The target is a lipoprotein from Enterobacterales. Its binding site consists mostly of loops, with a few neighboring strand residues, and the binder is a 120-residue nanobody.

Target sequence: MFFVLSLFLLSACSLQAEFTPEGENLNDATVGVPYYNQINIFGGIVLSYDIYGKQVIAGDIHPDNLGLHLQYCGDDEFNNCIQIRGIPTKAGIAKVRIHGGLGGGMLSKSGEFDKTYTVTIKDSEGSS

Starting nanobody: QVQLQESGGGLVQAGGSLRLSCAASGSISSIYEMGWYRQAPGKEREQVAGIYRRGKTYYADSVKGRFTISRDNDTVYLQMNSLKPEDTAVYYCAAKLISGDGYGLSPPYWGQGTQVTVSS

A model of the two together, with the target as the first chain:
Amino acid sequence: MFFVLSLFLLSACSLQAEFTPEGENLNDATVGVPYYNQINIFGGIVLSYDIYGKQVIAGDIHPDNLGLHLQYCGDDEFNNCIQIRGIPTKAGIAKVRIHGGLGGGMLSKSGEFDKTYTVTIKDSEGSS
Amino acid sequence: QVQLQESGGGLVQAGGSLRLSCAASGSISSIYEMGWYRQAPGKEREQVAGIYRRGKTYYADSVKGRFTISRDNDTVYLQMNSLKPEDTAVYYCAAKLISGDGYGLSPPYWGQGTQVTVSS
């Protein structure tokens, strides 16, 4: 039983992503206050272009109307660094899903990743 | 369908130079990586050099400092200097594309190969 399960895990060895931050809860945001966080992806090359050569962000934020967005850090040739930025407009819970394909060299088999973080957006405490 | 057309192989004396070219044609707007591989008789095909879509390069240790990969649009080049008899092989161009399913890569496409022979 145990060896059979271990063999299945070993035979499914494709590129596996690792992430920072490692947890699932990111620092809280506050309505009206600029927010910044950074997600780094390791273990391969983030597939950040579609079949037409257009850059595609490897993630999304839901709901998309809370004032936060994703963008690549812009200083990485392989787009393995994704920023969460914005000035939140509403209190709520933002689910930041980082998902996509992970590439390697010419003969490597590609992998996939799917990680979701939570950003809690708090109301401003009091007036002013 | 991607087609790869290699050129520039031949016979050269040790210490000499050759420049290989590989032109990609067909549905080529989605190239992820292009590269050069080689295979000597009785040996497995081995990596020589590669270049990613954004220009990052890599080389086998056996060719570092002697070979240079470069790319101009959909054509990849391999400048081979200070050639040695052990560089004798069939050189293959390869390309890997971004898959139409959005998050994957195609298997490699391969050229037909071009013979490089380095005499002592």
């Amino acid at each position: 039983m145990f060896f059979v399960l271990s063999l299945f895990l070993l035979s499914a060895c494709s590129l596996q992503a690792e992430f920072t931050p490692e947890g699932e809860n990111l620092n809280d945001a506050t309505v009206g206050v600029p927010y910044y966080n950074q997600i780094n992806i390791f273990g391969g090359i983030v597939l950040s272009y579609d079949i037409y050569g257009k850059q595609v962000i490897a993630g999304d934020i839901h709901p998309d109307n809370l004032g936060l967005h994703l963008q690549y850090c812009g200083d990485d040739e392989f787009n393995n660094c994704i920023q969460i930025r914005g000035i939140p407009t509403k209190a709520g819970i933002a689910k930041v899903r980082i998902h996509g394909g992970l590439g390697g060299g010419m003969l490597s088999k590609s992998g996939e990743f799917d990680k979701t973080y939570t950003v809690t957006i708090k109301d401003s405490e009091g007036s002013s | 369908q991607v087609q790869l057309q290699e050129s520039g192989g031949g016979l050269v004396q040790a210490g000499g130079s050759l420049r290989l070219s590989c032109a990609a044609s067909g549905s080529i707007s989605s190239i992820y990586e292009m590269g050069w591989y080689r295979q000597a008789p009785g040996k497995e095909r081995e990596q020589v050099a590669g270049i990613y879509r954004r220009g990052k390069t890599y080389y086998a240790d056996s060719v570092k400092g002697r070979f240079t990969i470069s790319r101009d649009n959909d054509t990849v080049y391999l400048q081979m200097n200070s050639l040695k008899p052990e560089d004798t092989a069939v050189y293959y161009c390869a390309a890997k594309l971004i898959s139409g399913d959005g998050y994957g890569l195609s298997p490699p496409y391969w050229g037909q190969g071009t013979q490089v022979t380095v005499s002592s």

Residues are numbered sequentially along each chain, not by an antibody numbering scheme. All structures and outcomes here are computed, and none has been checked by experiment.

At the start, the nanobody's CDR1 reaches the target's I45–I51 stretch and its G103–M106 loop. CDR2 lies against target I45, Y49, E77 and F78, while CDR3 extends across target L47, Y49, H99 and M106. This design is the current lead until a variant improves on it. Every replacement is in the binder.

K56Q+K96Q is predicted to be damaging. In CDR3, K96 hydrogen-bonds to the backbone of target G105, M106 and S108, whereas the shorter, neutral glutamine only rests against M106. In CDR2, position 56 loses its backbone hydrogen bond to target E77 and its contact with F78. Either replacement could be responsible.

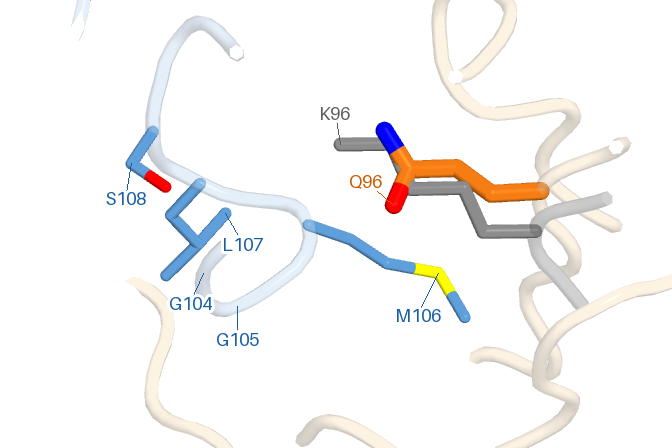
K96Q beside target G105, M106 and S108, with the old side chain in gray, the new one in orange and target residues in blue. Dashes in these pictures mark polar contacts in a single prediction; the description keeps to bonds found in a majority of the models.

K56Q+P108A is less likely to bind than the current lead, by the model. Q56 lies against target E77 and F78 and bonds to the E77 backbone, and A108 in CDR3 still meets target M106. Elsewhere, hydrogen bonds are both gained and lost, so the contacts offer no clear cause.

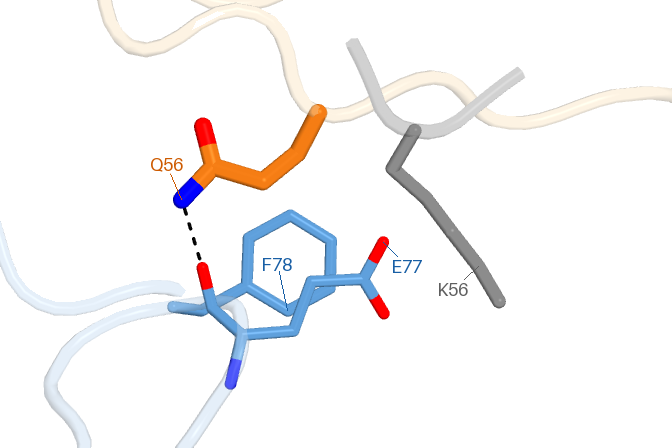
K56Q with target E77 and F78.

Y52E+R53K+I98V is predicted to be severely damaging, and the model cannot place this variant reliably. In the current lead, Y52 covers target I45 and F78, while R53 and I98 lean on target Y49. Putting a carboxylate where an aromatic ring meets hydrophobic side chains is a plausible cause, although the other replacements may contribute.

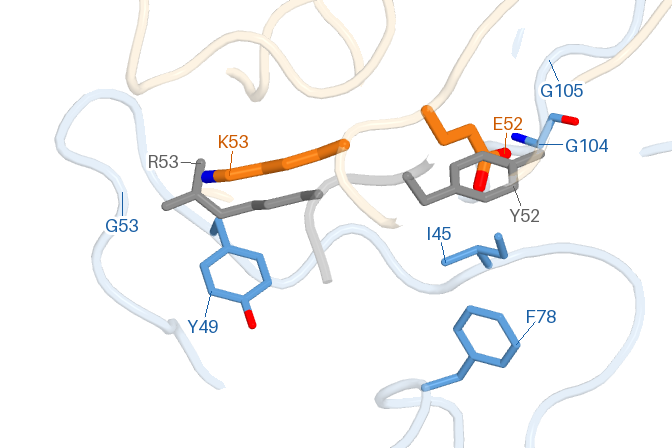
Y52E and R53K near target I45, Y49, G53 and F78.

P108A alone is predicted to be damaging. Alanine keeps the contact with target M106, but binder K96 loses its bond to that residue's backbone, even as other contacts form nearby. Proline's rigid ring may help hold CDR3 in shape around the methionine.

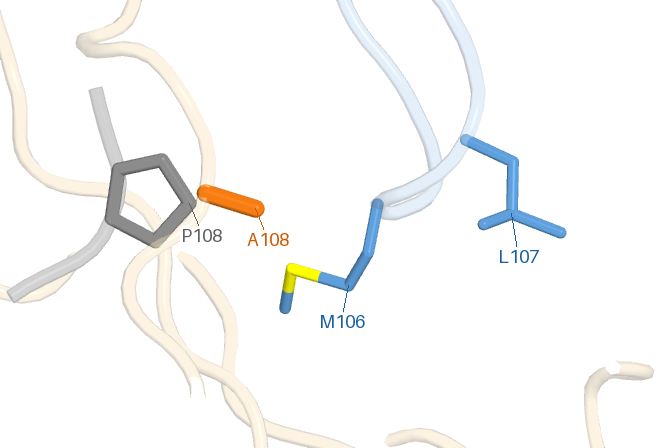
P108A with target M106 and L107.

By the model, S99A+Y103G is less likely to bind. S99 in CDR3 only grazes target I51, so alanine gives up little there. The Y103 ring lies on target strand residues H99 and G100, a surface that glycine cannot cover. Lost packing or a looser loop could explain the result, but neither replacement is isolated.

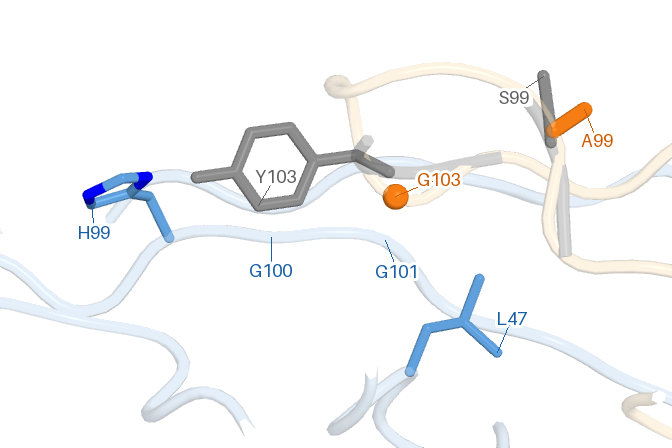
Y103G and S99A near target L47, H99, G100 and G101.

K56L+K96R+G102P is also predicted to be damaging. Arginine reproduces the bonds that K96 makes to the target backbone, and position 102 has no lasting contact before or after. Leucine stays against target E77 and F78, but the backbone bond from position 56 disappears, as does the bond from binder R53 to target G53. The cost may therefore lie in CDR2, though this is uncertain.

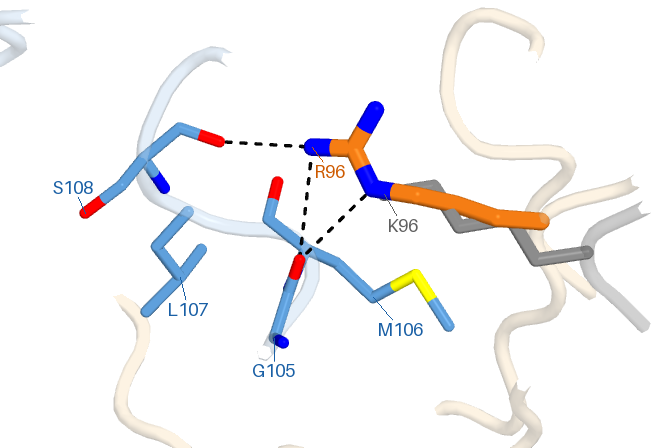
K96R with target G105, M106, L107 and S108.

G35I+K96Y is far less likely to bind, by the model, which finds no dependable pose. Both binder positions border target M106. Larger side chains might crowd it, and tyrosine cannot match the ability of lysine's ammonium group to donate several hydrogen bonds at once.

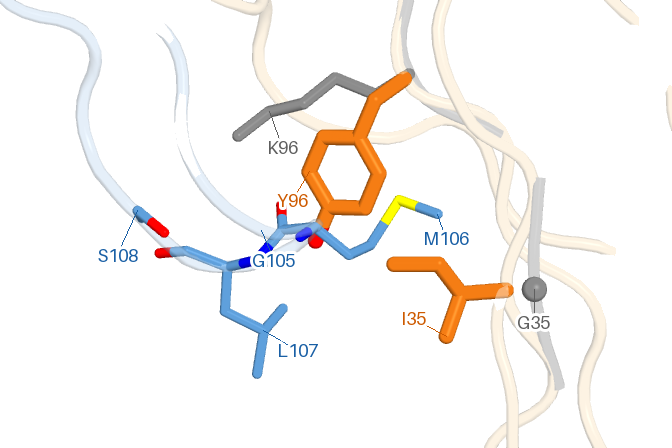
K96Y and G35I near target G105–S108, with the variant laid onto the earlier design's pose.

G55H+A95Y+Y103D is predicted to be tolerated, with little net change, and is not carried forward. H55 keeps the backbone bond to target E77, which needs no particular side chain, and Y95 brushes target M106 as alanine does. D103 gives up the packing on target H99 and G100, while binder Y37 and W110 gain contacts with M106. A ring at 103 is thus dispensable in this combination, perhaps because those gains compensate.

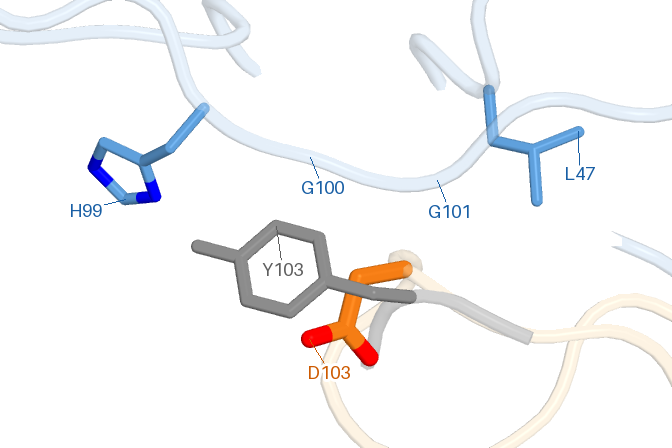
Y103D near target L47, H99, G100 and G101.

Y58K+G100P is predicted to be advantageous and becomes the current lead. Y58 in CDR2 has no stable contact, and lysine only just reaches target G105 and M106. In CDR3, proline loses glycine's faint contact with target I51. These contacts do not explain the gain, although proline may usefully stiffen the loop.

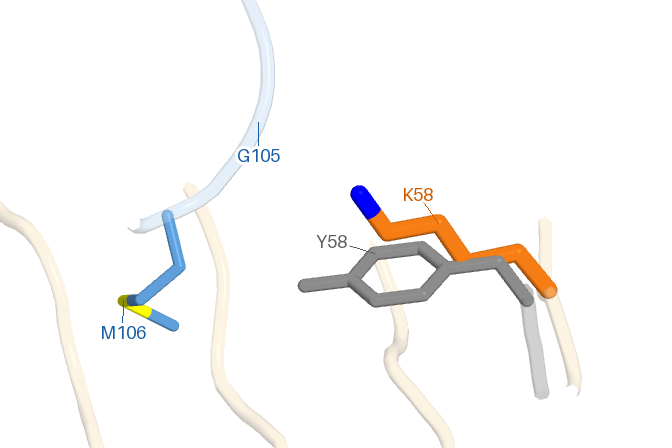
Y58K with target G105 and M106.

For K56Q+T57L+P108A, the prediction is that the replacements are tolerated, with no clear benefit, so the current lead stands. Q56 adds a bond to the backbone of target E77, L57 comes within reach of E77 and F78, and A108 remains on target M106. Binder Y32 moves from target I45, G103 and G104 toward S48 and Y49. Since P108A alone is unfavorable in the starting design, gains and losses may be cancelling.

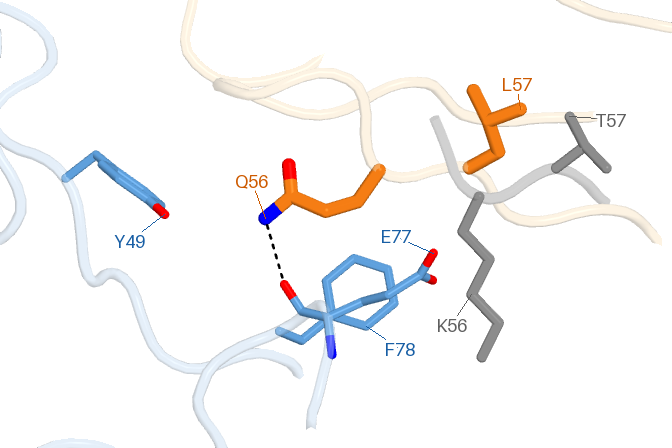
K56Q and T57L near target Y49, E77 and F78.

R54G+T57L+G104S is more likely to bind, by the model, and takes over as the current lead. Glycine at 54 surrenders a salt bridge with target D75 and hydrogen bonds to D76 and E77. L57 lightly touches target E77 and F78, and S104, like the glycine before it, skims target L47 and S110. The pose shifts: binder Y32 settles against target S48 and Y49, and binder E33 bonds to the target G105 backbone. The new fit seems to outweigh the lost salt bridge, but no single replacement can take the credit.

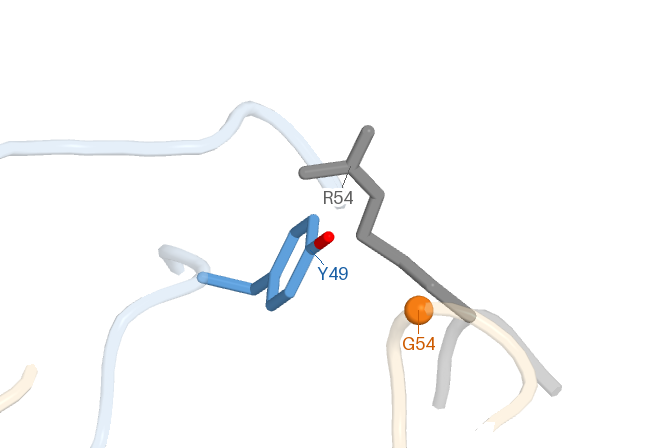
R54G near target Y49, with the old binder laid onto the new pose.

On its own, K96Q is predicted to be damaging. Glutamine keeps the packing on target M106 but loses the bonds to the G105 and S108 backbone, and binder E33 also releases G105. This loop appears to favor a long, positively charged donor that can reach its carbonyl oxygens.

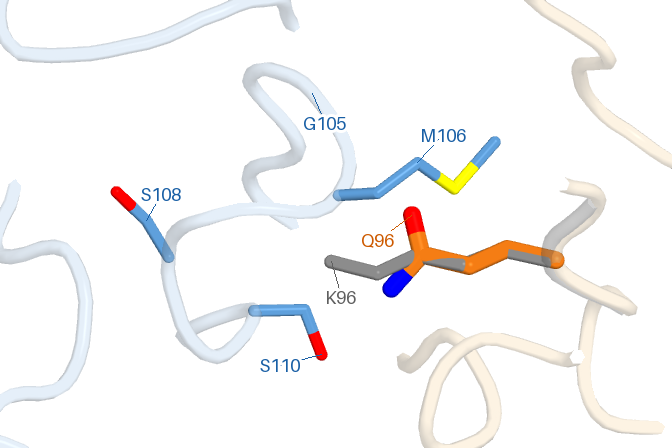
K96Q with target G105, M106, S108 and S110.

L57R leaves the nanobody less likely to bind, by the model. Despite the opposite charge of target E77, arginine finds no lasting partner and loses leucine's light contact with E77 and F78. Binder Y32 swings back toward target G103 and G104, suggesting that position 57 influences the overall seating.

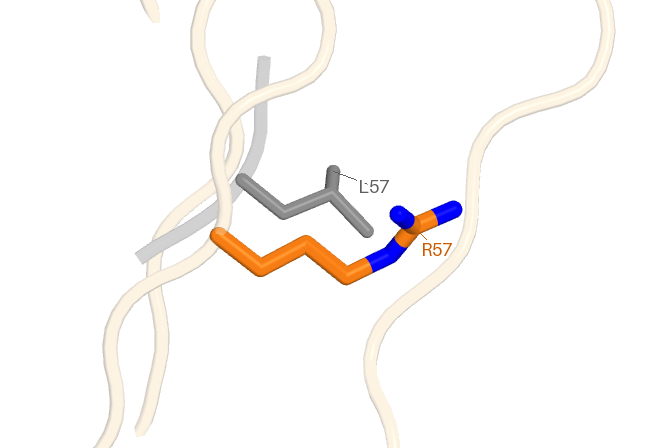
L57R, with no target residue close enough to be drawn.

L57I+G102N+S104L is predicted to be damaging. Isoleucine touches the target much as leucine does, and N102 loses glycine's slight contact with target L47 and G101. L104 gains packing on target E112, but binder Y103 leaves target H99. Added bulk may disturb CDR3, though the replacements cannot be separated.

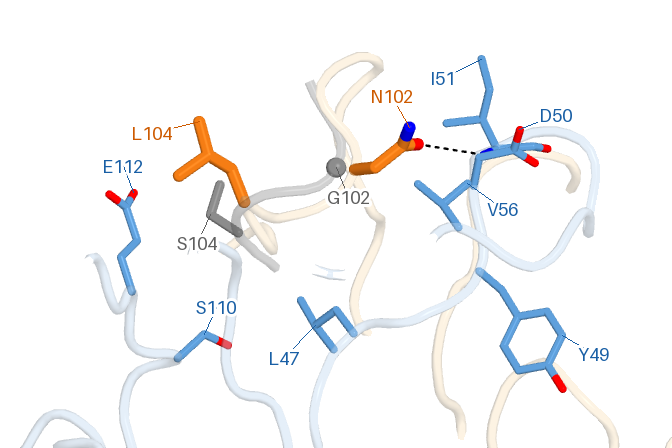
S104L and G102N near target L47, S110 and E112.

K56Q by itself is predicted to be advantageous, giving a new current lead. Glutamine preserves the packing on target E77 and F78 and adds a hydrogen bond to the E77 backbone, which probably accounts for the gain. Earlier variants containing it show no improvement, but they carry other replacements and precede the shift in pose.

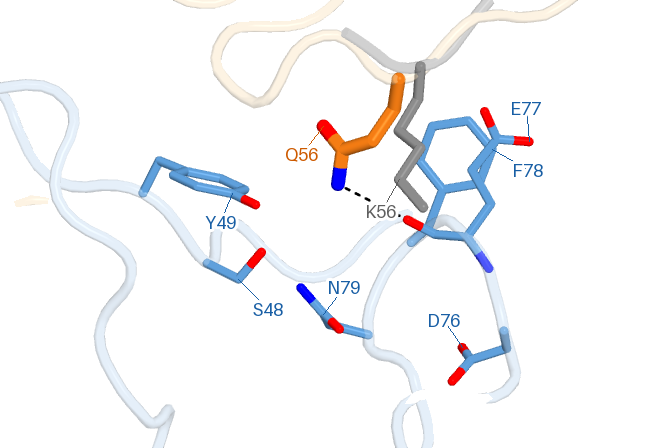
K56Q among target Y49, D76, E77, F78 and N79.

L57F+Y103H is predicted to be tolerated, with essentially no change, and is not kept. Histidine covers target H99, G100 and E112 as tyrosine does, so a smaller ring seems sufficient. F57 lacks the backbone bond that L57 now makes to target E77, while binder K58 gains contact with target F78.

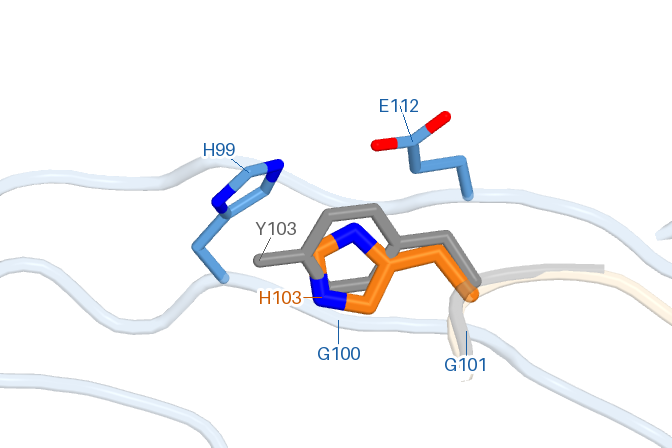
Y103H with target H99, G100, G101 and E112.

The best design overall carries R54G+K56Q+T57L+Y58K+G100P+G104S. It has a confidently predicted interface and is far more likely to bind than the starting nanobody, by the model.

Final nanobody: QVQLQESGGGLVQAGGSLRLSCAASGSISSIYEMGWYRQAPGKEREQVAGIYRGGQLKYADSVKGRFTISRDNDTVYLQMNSLKPEDTAVYYCAAKLISPDGYSLSPPYWGQGTQVTVSS

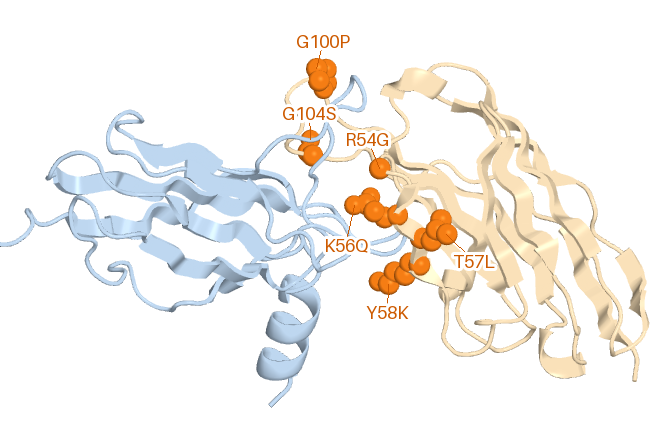
The final complex, with the target in pale blue, the binder in pale orange and side chains that differ from the start as orange spheres.

The predictions favor a binder that surrounds target M106 and hydrogen-bonds to the backbone of its loop. Binder Y37, A94, P108 and W110 supply the packing, while E33 and a long, positive side chain at 96 engage the backbone. Aromatic residues at binder positions 32 and 52 cover target L47 and Y49, and I45 and F78, respectively, with R53 and I98 against target I51. Beside target E77 and F78, the model prefers glutamine at 56 and leucine at 57 to positive residues in the final pose, and a salt bridge from position 54 is unnecessary. Position 103 is more permissive.

The predictions argue against glutamine at 96, arginine at 57 and alanine alone at 108. The largest predicted losses come from combined replacements, either adding bulk beside target M106 or altering binder Y52, R53 and I98 together, so those positions are best changed one at a time.